Designing an antibody against a Eubacteriales helix-turn-helix protein

A lysine stands on a target helix with heavy-chain and light-chain loops of an antibody gathered around it. The target is an HTH cro/C1-type domain-containing protein from Eubacteriales, possibly just one domain of it, and the binder is an antibody Fv. Every structure and change in binding described here is computed, not measured.

Target sequence: MIIYKDVFDKMKRNGYSTALIRKEKLIPEGSLQNIRDGKLVNLKTIDTICRLSGCRIEELIEYVPDEPIDGSGDICVNRRKE

Starting binder: VH: EVQLQESGPGLAKPSQTLSLTCSVTGSSITSGNWNWIRKFPGNKLEYMGYISYSGSTLYNPSLKSQISITRDTSKNHYYLQLNSVTTEDTATYYCARDDVFSDLFEVWGTGTTVTVSS VL: DIVLTQSPASLPVSLGQRATISCRASKSDQLSGSYVMHWYQQKPGQPPKPLIYLDSNLASGVPARFSGSGSGTDFTLNIHPVEEEDAATYYCQHVYFGLYTFGGGTKLEIK

Folding the sequences together gives this model.
Amino acid sequence: MIIYKDVFDKMKRNGYSTALIRKEKLIPEGSLQNIRDGKLVNLKTIDTICRLSGCRIEELIEYVPDEPIDGSGDICVNRRKE
Amino acid sequence: EVQLQESGPGLAKPSQTLSLTCSVTGSSITSGNWNWIRKFPGNKLEYMGYISYSGSTLYNPSLKSQISITRDTSKNHYYLQLNSVTTEDTATYYCARDDVFSDLFEVWGTGTTVTVSS
Amino acid sequence: DIVLTQSPASLPVSLGQRATISCRASKSDQLSGSYVMHWYQQKPGQPPKPLIYLDSNLASGVPARFSGSGSGTDFTLNIHPVEEEDAATYYCQHVYFGLYTFGGGTKLEIK
Repeated sequence: MIIYKDVFDKMKRNGYSTALIRKEKLIPEGSLQNIRDGKLVNLKTIDTICRLSGCRIEELIEYVPDEPIDGSGDICVNRRKE
Repeated sequence: EVQLQESGPGLAKPSQTLSLTCSVTGSSITSGNWNWIRKFPGNKLEYMGYISYSGSTLYNPSLKSQISITRDTSKNHYYLQLNSVTTEDTATYYCARDDVFSDLFEVWGTGTTVTVSS
Repeated sequence: DIVLTQSPASLPVSLGQRATISCRASKSDQLSGSYVMHWYQQKPGQPPKPLIYLDSNLASGVPARFSGSGSGTDFTLNIHPVEEEDAATYYCQHVYFGLYTFGGGTKLEIK
């Protein structure tokens, strides 16, 4: 699953409070609610959050496996059997 | 429903460290932002700082050398520590929850008054 | 630093009249060029409670005789008609880079 890591707080600390984001319509209300609820948003919204927070994407979101992954430390896990 | 309650010494002497506790029920402190605000004699409010739901802190720069906000998630408590107090720190201290989504302090404690005197 | 200046500090008013409370920010250099202002009401012996948010929106349960307006650095809270239960201290509040700033407060008193 993808989790959000303090994205509202990180934007607020960089000058973009949630109130300001709404007043200036920088992020649509539906997208703000999805983030609050831990739901997915499109990559355009993630790009906006990076700009408003001044954070890199890896500081804002994290993949948490639903099941343990036997990783080798490489980027990709090879799965060839169902 | 979310409820907050401050507790503290009521009286402190100058140069001591002031320690306050906010006890939270009805919500986990790993949700929302958890703030300290104080009200001076004469009704002026001063925002002191917060601890976020992930445990990161932000402090009013005027208090930066004196203030510490911490939490104990197992007790569902968060704390204010204010070092080297003076009589100017006499105030009613409030804890308050910020729903980061609205930027409003919707829920406050009842407040605890601390008098700093010799 | 951003200072919020409220005026007047004390506001005596008769029942049924209009109360007008002003809040001015000391600087205009916000990222968007505009502040977002919230208002709180505090009655004696109680913590503050939200009154107006996002400049002009009424908080839950707030009667329509309260209204907020303003933009840039100048904001206003109006109460009309003033009722006895409105005797309280009113605060404006703004967020700047994660830090909250309150105005100095206006004590509304019923004559």

That lysine is Lys12. Binder residues are marked heavy or light, and all others belong to the target. Numbering runs sequentially along each chain, not by an antibody scheme. Each candidate is built on the best design so far and compared with it.

1. Does heavy Val100→Glu sacrifice binding strength? This CDR-H3 valine packs against Phe8, and its backbone hydrogen-bonds to Thr18. Result: No, predicted strength is about the same, and the starting design stays. Glutamate loses the packing but keeps the backbone bond, which may matter more here.

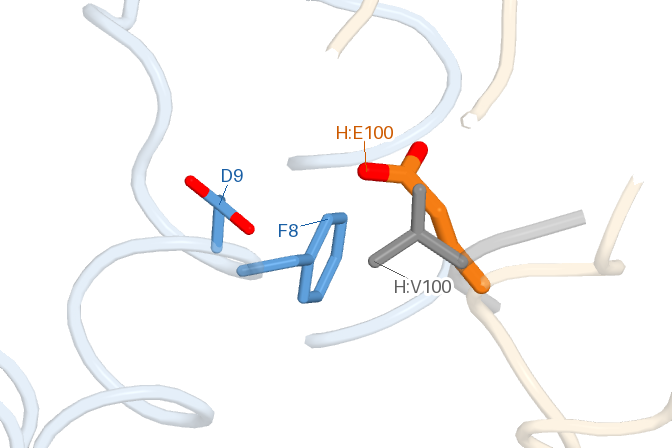
Heavy Val100→Glu near Phe8 and Asp9, with the old side chain gray, the new one orange and target residues blue. These views use one predicted model apiece and draw its polar contacts as dashes; the description keeps to bonds found in a majority of the models.

2. How would binding shift with heavy Ser52→Arg/heavy Leu58→Ile/light Val36→Thr? In CDR-H2, the serine grazes Asp6 and Asp9 and the leucine rests on Arg13. The CDR-L1 valine packs against Ala19, Leu20 and Lys23. Result: It would likely weaken greatly, and the candidate is dropped. No reliable bound arrangement emerges, so contacts cannot show which substitution is responsible.

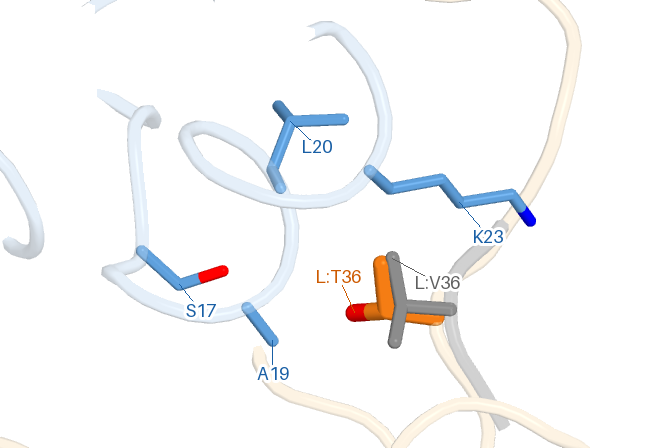
Light Val36→Thr beside Ser17, Ala19, Leu20 and Lys23.

3. How does heavy Tyr50→Phe change affinity? This CDR-H2 tyrosine hydrogen-bonds to Asp9 and Arg13 and packs against Asp9 and Lys12. Result: It lowers predicted affinity, so tyrosine stays. Phenylalanine lies against Asp9 and Arg13 but has no hydroxyl to bond with them, the likely cost among these charged neighbours.

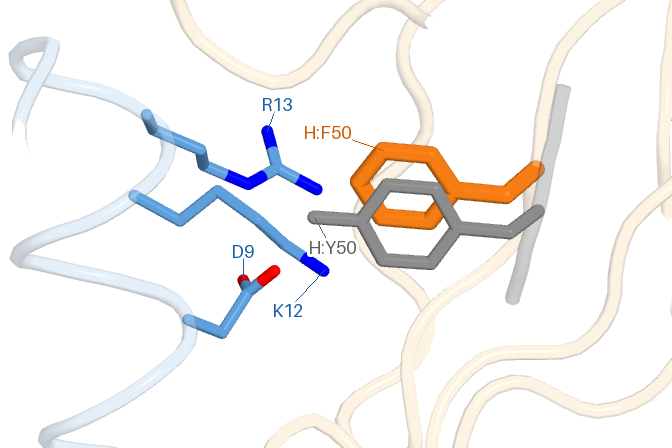
Heavy Tyr50→Phe with Asp9, Lys12 and Arg13.

4. Does heavy Tyr53→Arg sacrifice binding strength? This CDR-H2 tyrosine packs on Asp6 and hydrogen-bonds to its side chain and backbone. Result: No, predicted strength improves, and this becomes the best design so far. Arginine keeps the packing and forms a salt bridge with Asp6, while heavy Ser52 gains a hydrogen bond there. A positive charge plausibly suits this acidic spot, although heavy Asp99 loses its salt bridge to Arg36.

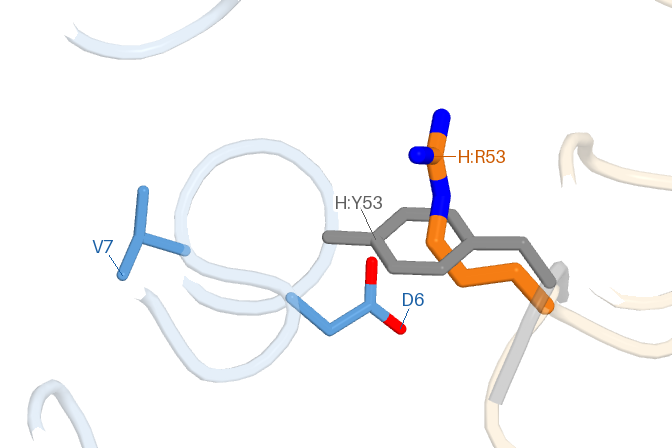
Heavy Tyr53→Arg beside Asp6 and Val7.

5. How would binding shift with heavy Asn33→Lys? This CDR-H1 asparagine hydrogen-bonds to Asp9. Result: It would likely weaken sharply, so asparagine stays. The new lysine forms a salt bridge with Asp9 but also comes close to Lys12. Repulsion may outweigh the attraction, a reason to check the neighbours of any charged partner.

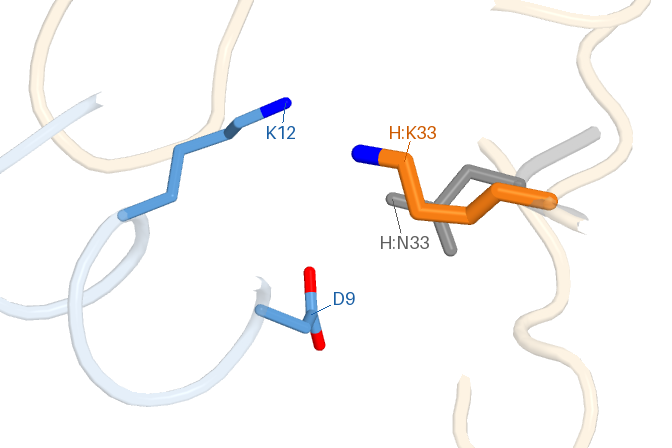
Heavy Asn33→Lys with Asp9 and Lys12.

6. How does light Tyr100→Ile change affinity? This CDR-L3 tyrosine hydrogen-bonds to Lys12. Result: It lowers predicted affinity and is discarded. Isoleucine makes no lasting contact with the target, probably because it lacks both the reach and the hydroxyl to meet the lysine.

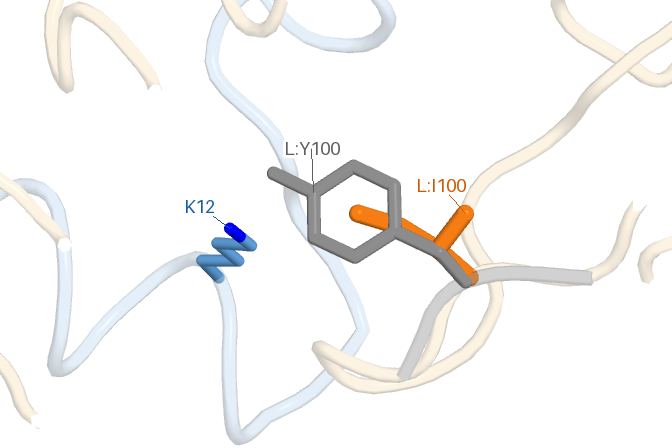
Light Tyr100→Ile near Lys12.

7. Does heavy Asp103→Tyr sacrifice binding strength? This CDR-H3 aspartate hydrogen-bonds to Ser17 and the backbone of Ala19. Result: Yes, predicted strength falls steeply, and aspartate stays. The complex cannot be modelled with confidence, so the cause is uncertain. A bulky ring may be a poor replacement for a compact, charged hydrogen-bond acceptor.

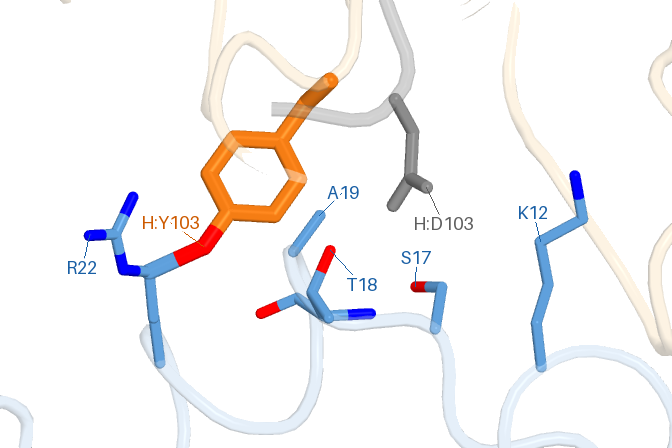
Heavy Asp103→Tyr among Lys12, Ser17, Thr18, Ala19 and Arg22.

8. How would binding shift with light Gly98→Phe? This CDR-L3 glycine makes a backbone-to-backbone hydrogen bond with Lys12. Result: It would likely weaken, so glycine stays. Phenylalanine only brushes Lys12, and hydrogen bonds from heavy Asn33, heavy Tyr50 and heavy Ser52 are also lost. The added bulk may disturb how the antibody sits.

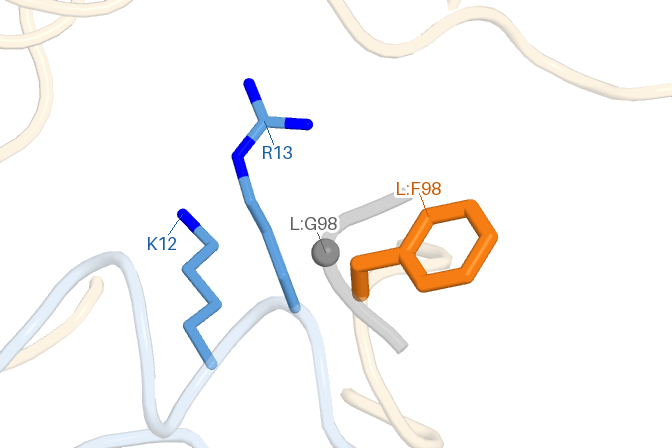
Light Gly98→Phe near Lys12 and Arg13.

9. How does heavy Asp103→Thr/light Phe97→Tyr change affinity? The aspartate bonds to Ser17 and Ala19, while the CDR-L3 phenylalanine packs on Asn14 and Gly15. Result: The pair lowers predicted affinity and is dropped. Tyrosine preserves that packing, but threonine only grazes Lys12 and the stretch from Ser17 to Ala19. Losing the aspartate's bonds is a plausible cause, consistent with candidate 7, though the two effects are not separated.

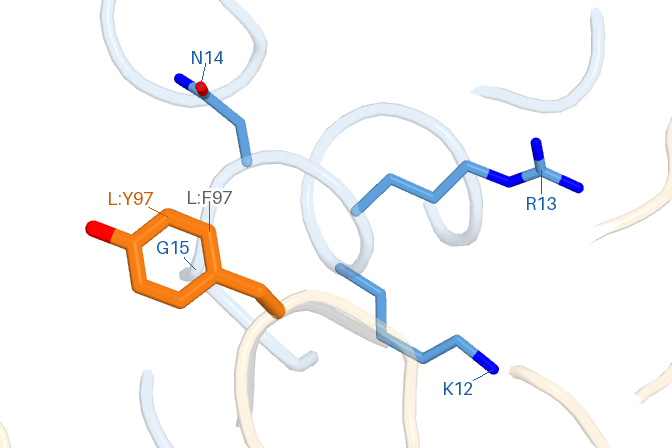
Light Phe97→Tyr with Lys12, Arg13, Asn14 and Gly15.

10. Does heavy Val100→Glu/light Leu31→Val/light Val95→Asn sacrifice binding strength? Heavy Val100 contacts Phe8 and Thr18, light Leu31 in CDR-L1 packs on Gly15 and Tyr16, and light Val95 in CDR-L3 rests on Lys12. Result: No, predicted strength improves, and all three are carried forward. Glutamate keeps the Phe8 and Thr18 contacts but lies near the similarly charged Asp6. The new valine touches Tyr16, and asparagine packs on Lys12. These contacts do not explain the gain, and although glutamate alone made little difference in candidate 1, no single substitution can be credited.

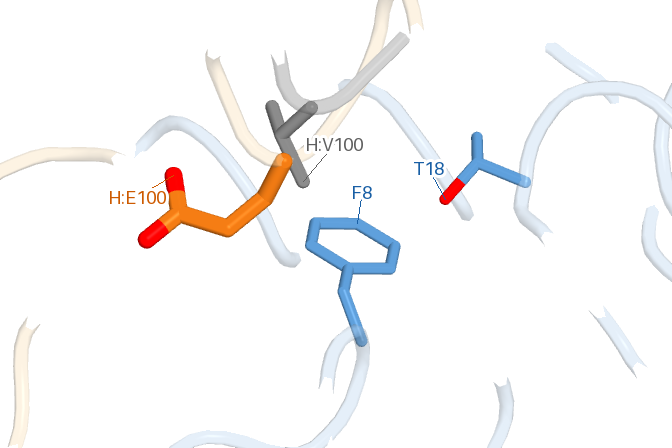
Heavy Val100→Glu with Phe8 and Thr18.

11. How would binding shift with light Ser32→Thr? This CDR-L1 serine rests against Leu20. Result: It would probably not shift, and serine stays. Threonine touches Glu24 as well as Leu20, but its extra methyl group seems to add little.

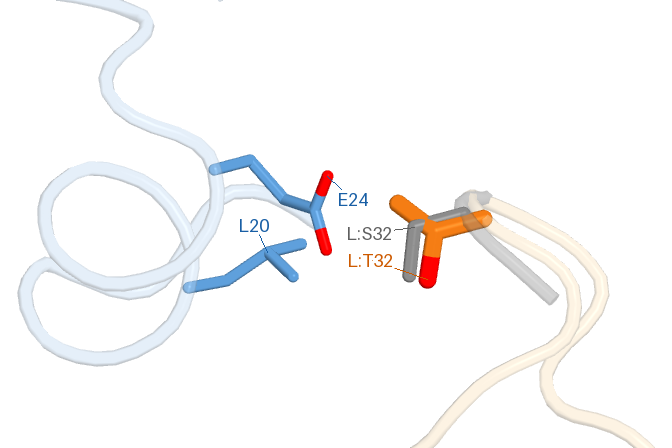
Light Ser32→Thr beside Leu20 and Glu24.

12. How does heavy Phe101→Leu/light Ser32→Leu change affinity? The CDR-H3 phenylalanine packs on Arg22, Leu32 and Arg36, and the serine on Leu20. Result: The pair raises predicted affinity and is adopted. Heavy Leu101 packs against Phe8, Leu32, Gln33 and Arg36, and its backbone hydrogen-bonds to Arg22. Light Leu32 reaches Glu24 and Leu26. Elsewhere, heavy Asp103 regains bonds to Ser17 and Ala19, and heavy Glu100 no longer crowds the charge of Asp6. Better nonpolar fit may be the reason, but either leucine or both could be responsible.

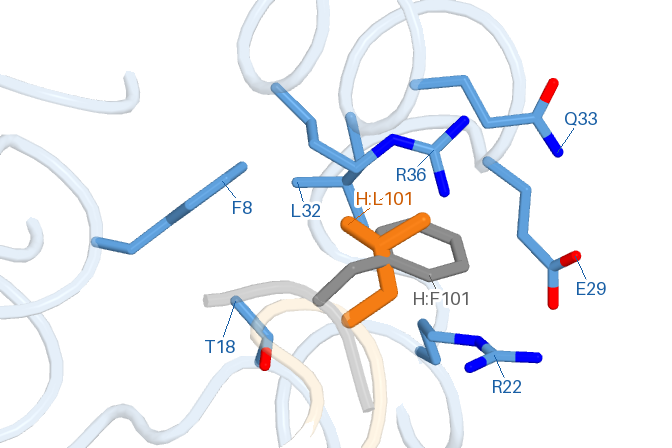
Heavy Phe101→Leu among Phe8, Arg22, Leu32, Gln33 and Arg36.

13. Does light Leu54→Ile sacrifice binding strength? This CDR-L2 leucine packs on Ala19. Result: No, predicted strength is preserved, and with no clear gain leucine stays. Isoleucine touches Ala19, Arg22 and Lys23, so wider contact need not improve a design. Either nonpolar shape appears to fit.

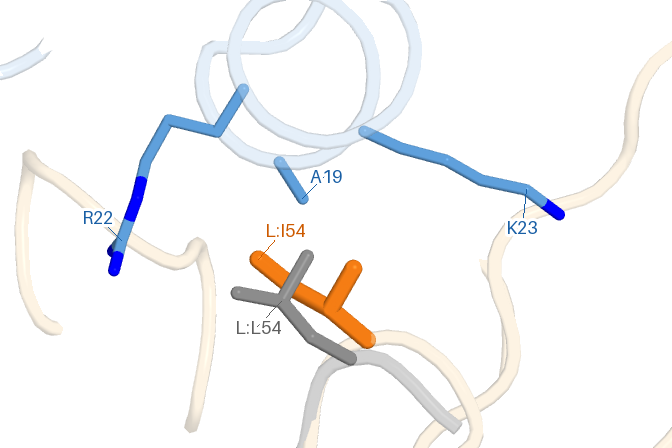
Light Leu54→Ile with Ala19, Arg22 and Lys23.

14. How would binding shift with heavy Tyr50→Phe/light Gly98→Asp? The tyrosine bonds to Asp9 and Arg13 and packs on Asp9 and Lys12, which the glycine now only skims. Result: It would likely weaken greatly, and both are rejected. Aspartate forms a salt bridge with Arg13, but phenylalanine hardly meets Asp9, and heavy Ser52 and heavy Arg53 lose contacts with Asp6. Candidate 3 suggests the missing hydroxyl contributes, while the aspartate's share is unknown.

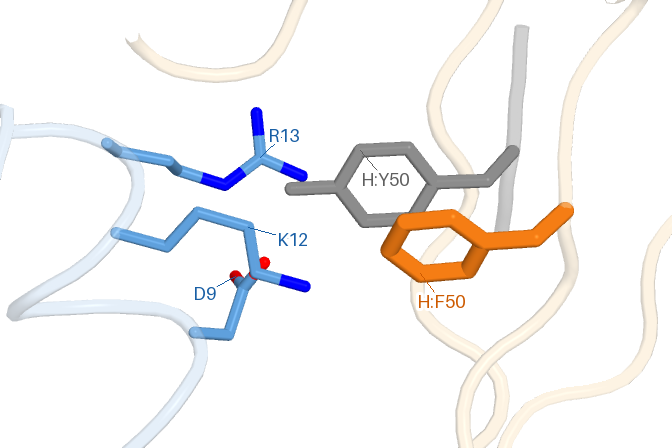
Heavy Tyr50→Phe near Asp9, Lys12 and Arg13.

15. How does heavy Ser56→Asn change affinity? This CDR-H2 serine hydrogen-bonds to Arg13 through both its backbone and its side chain. Result: Predicted affinity is about unchanged, and serine stays. Asparagine keeps only the backbone bond, suggesting that the side-chain bond is dispensable.

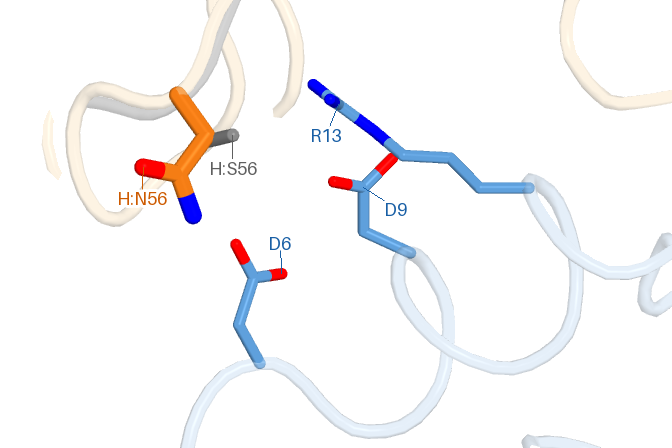
Heavy Ser56→Asn with Asp6, Asp9 and Arg13.

The overall best is candidate 12, carrying heavy Tyr53→Arg/Val100→Glu/Phe101→Leu and light Leu31→Val/Ser32→Leu/Val95→Asn. It is predicted to bind far better than the start, with a confidently modelled interface.

Final binder: VH: EVQLQESGPGLAKPSQTLSLTCSVTGSSITSGNWNWIRKFPGNKLEYMGYISRSGSTLYNPSLKSQISITRDTSKNHYYLQLNSVTTEDTATYYCARDDELSDLFEVWGTGTTVTVSS VL: DIVLTQSPASLPVSLGQRATISCRASKSDQVLGSYVMHWYQQKPGQPPKPLIYLDSNLASGVPARFSGSGSGTDFTLNIHPVEEEDAATYYCQHNYFGLYTFGGGTKLEIK

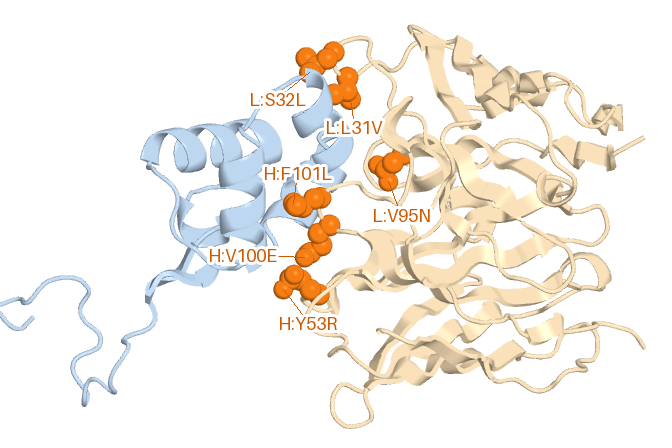
The final complex, with the target pale blue, the binder pale orange and side chains that differ from the start as orange spheres.

What does this target want? The predictions favor polar partners around Lys12: the hydroxyl of light Tyr100 and the acids heavy Asp98 and heavy Asp103, the latter also bonding along Ser17 to Ala19. Asp9 and Arg13 suit the hydroxyl of heavy Tyr50. Near Asp6, arginine is favored at heavy 53, although in the final model it only packs there while heavy Ser52 and heavy Ser54 supply hydrogen bonds.

Nonpolar side chains cover the rest. Heavy Leu101 lies against Phe8 and Leu32, and light Leu32 against Leu26, a pair supported only together. Light Val36 and light Leu54 cover Ala19, next to an untested salt bridge from light Asp55 to Lys23. Heavy 56, heavy 100 and light 54 tolerate the alternatives tried.

The predictions argue against lysine at heavy 33 beside Lys12, bulk at light 98, replacing heavy Asp103, and exchanging heavy Tyr50 or light Tyr100 for side chains that cannot hydrogen-bond. They favor a new salt bridge only where the surrounding charges and contacts can accommodate it.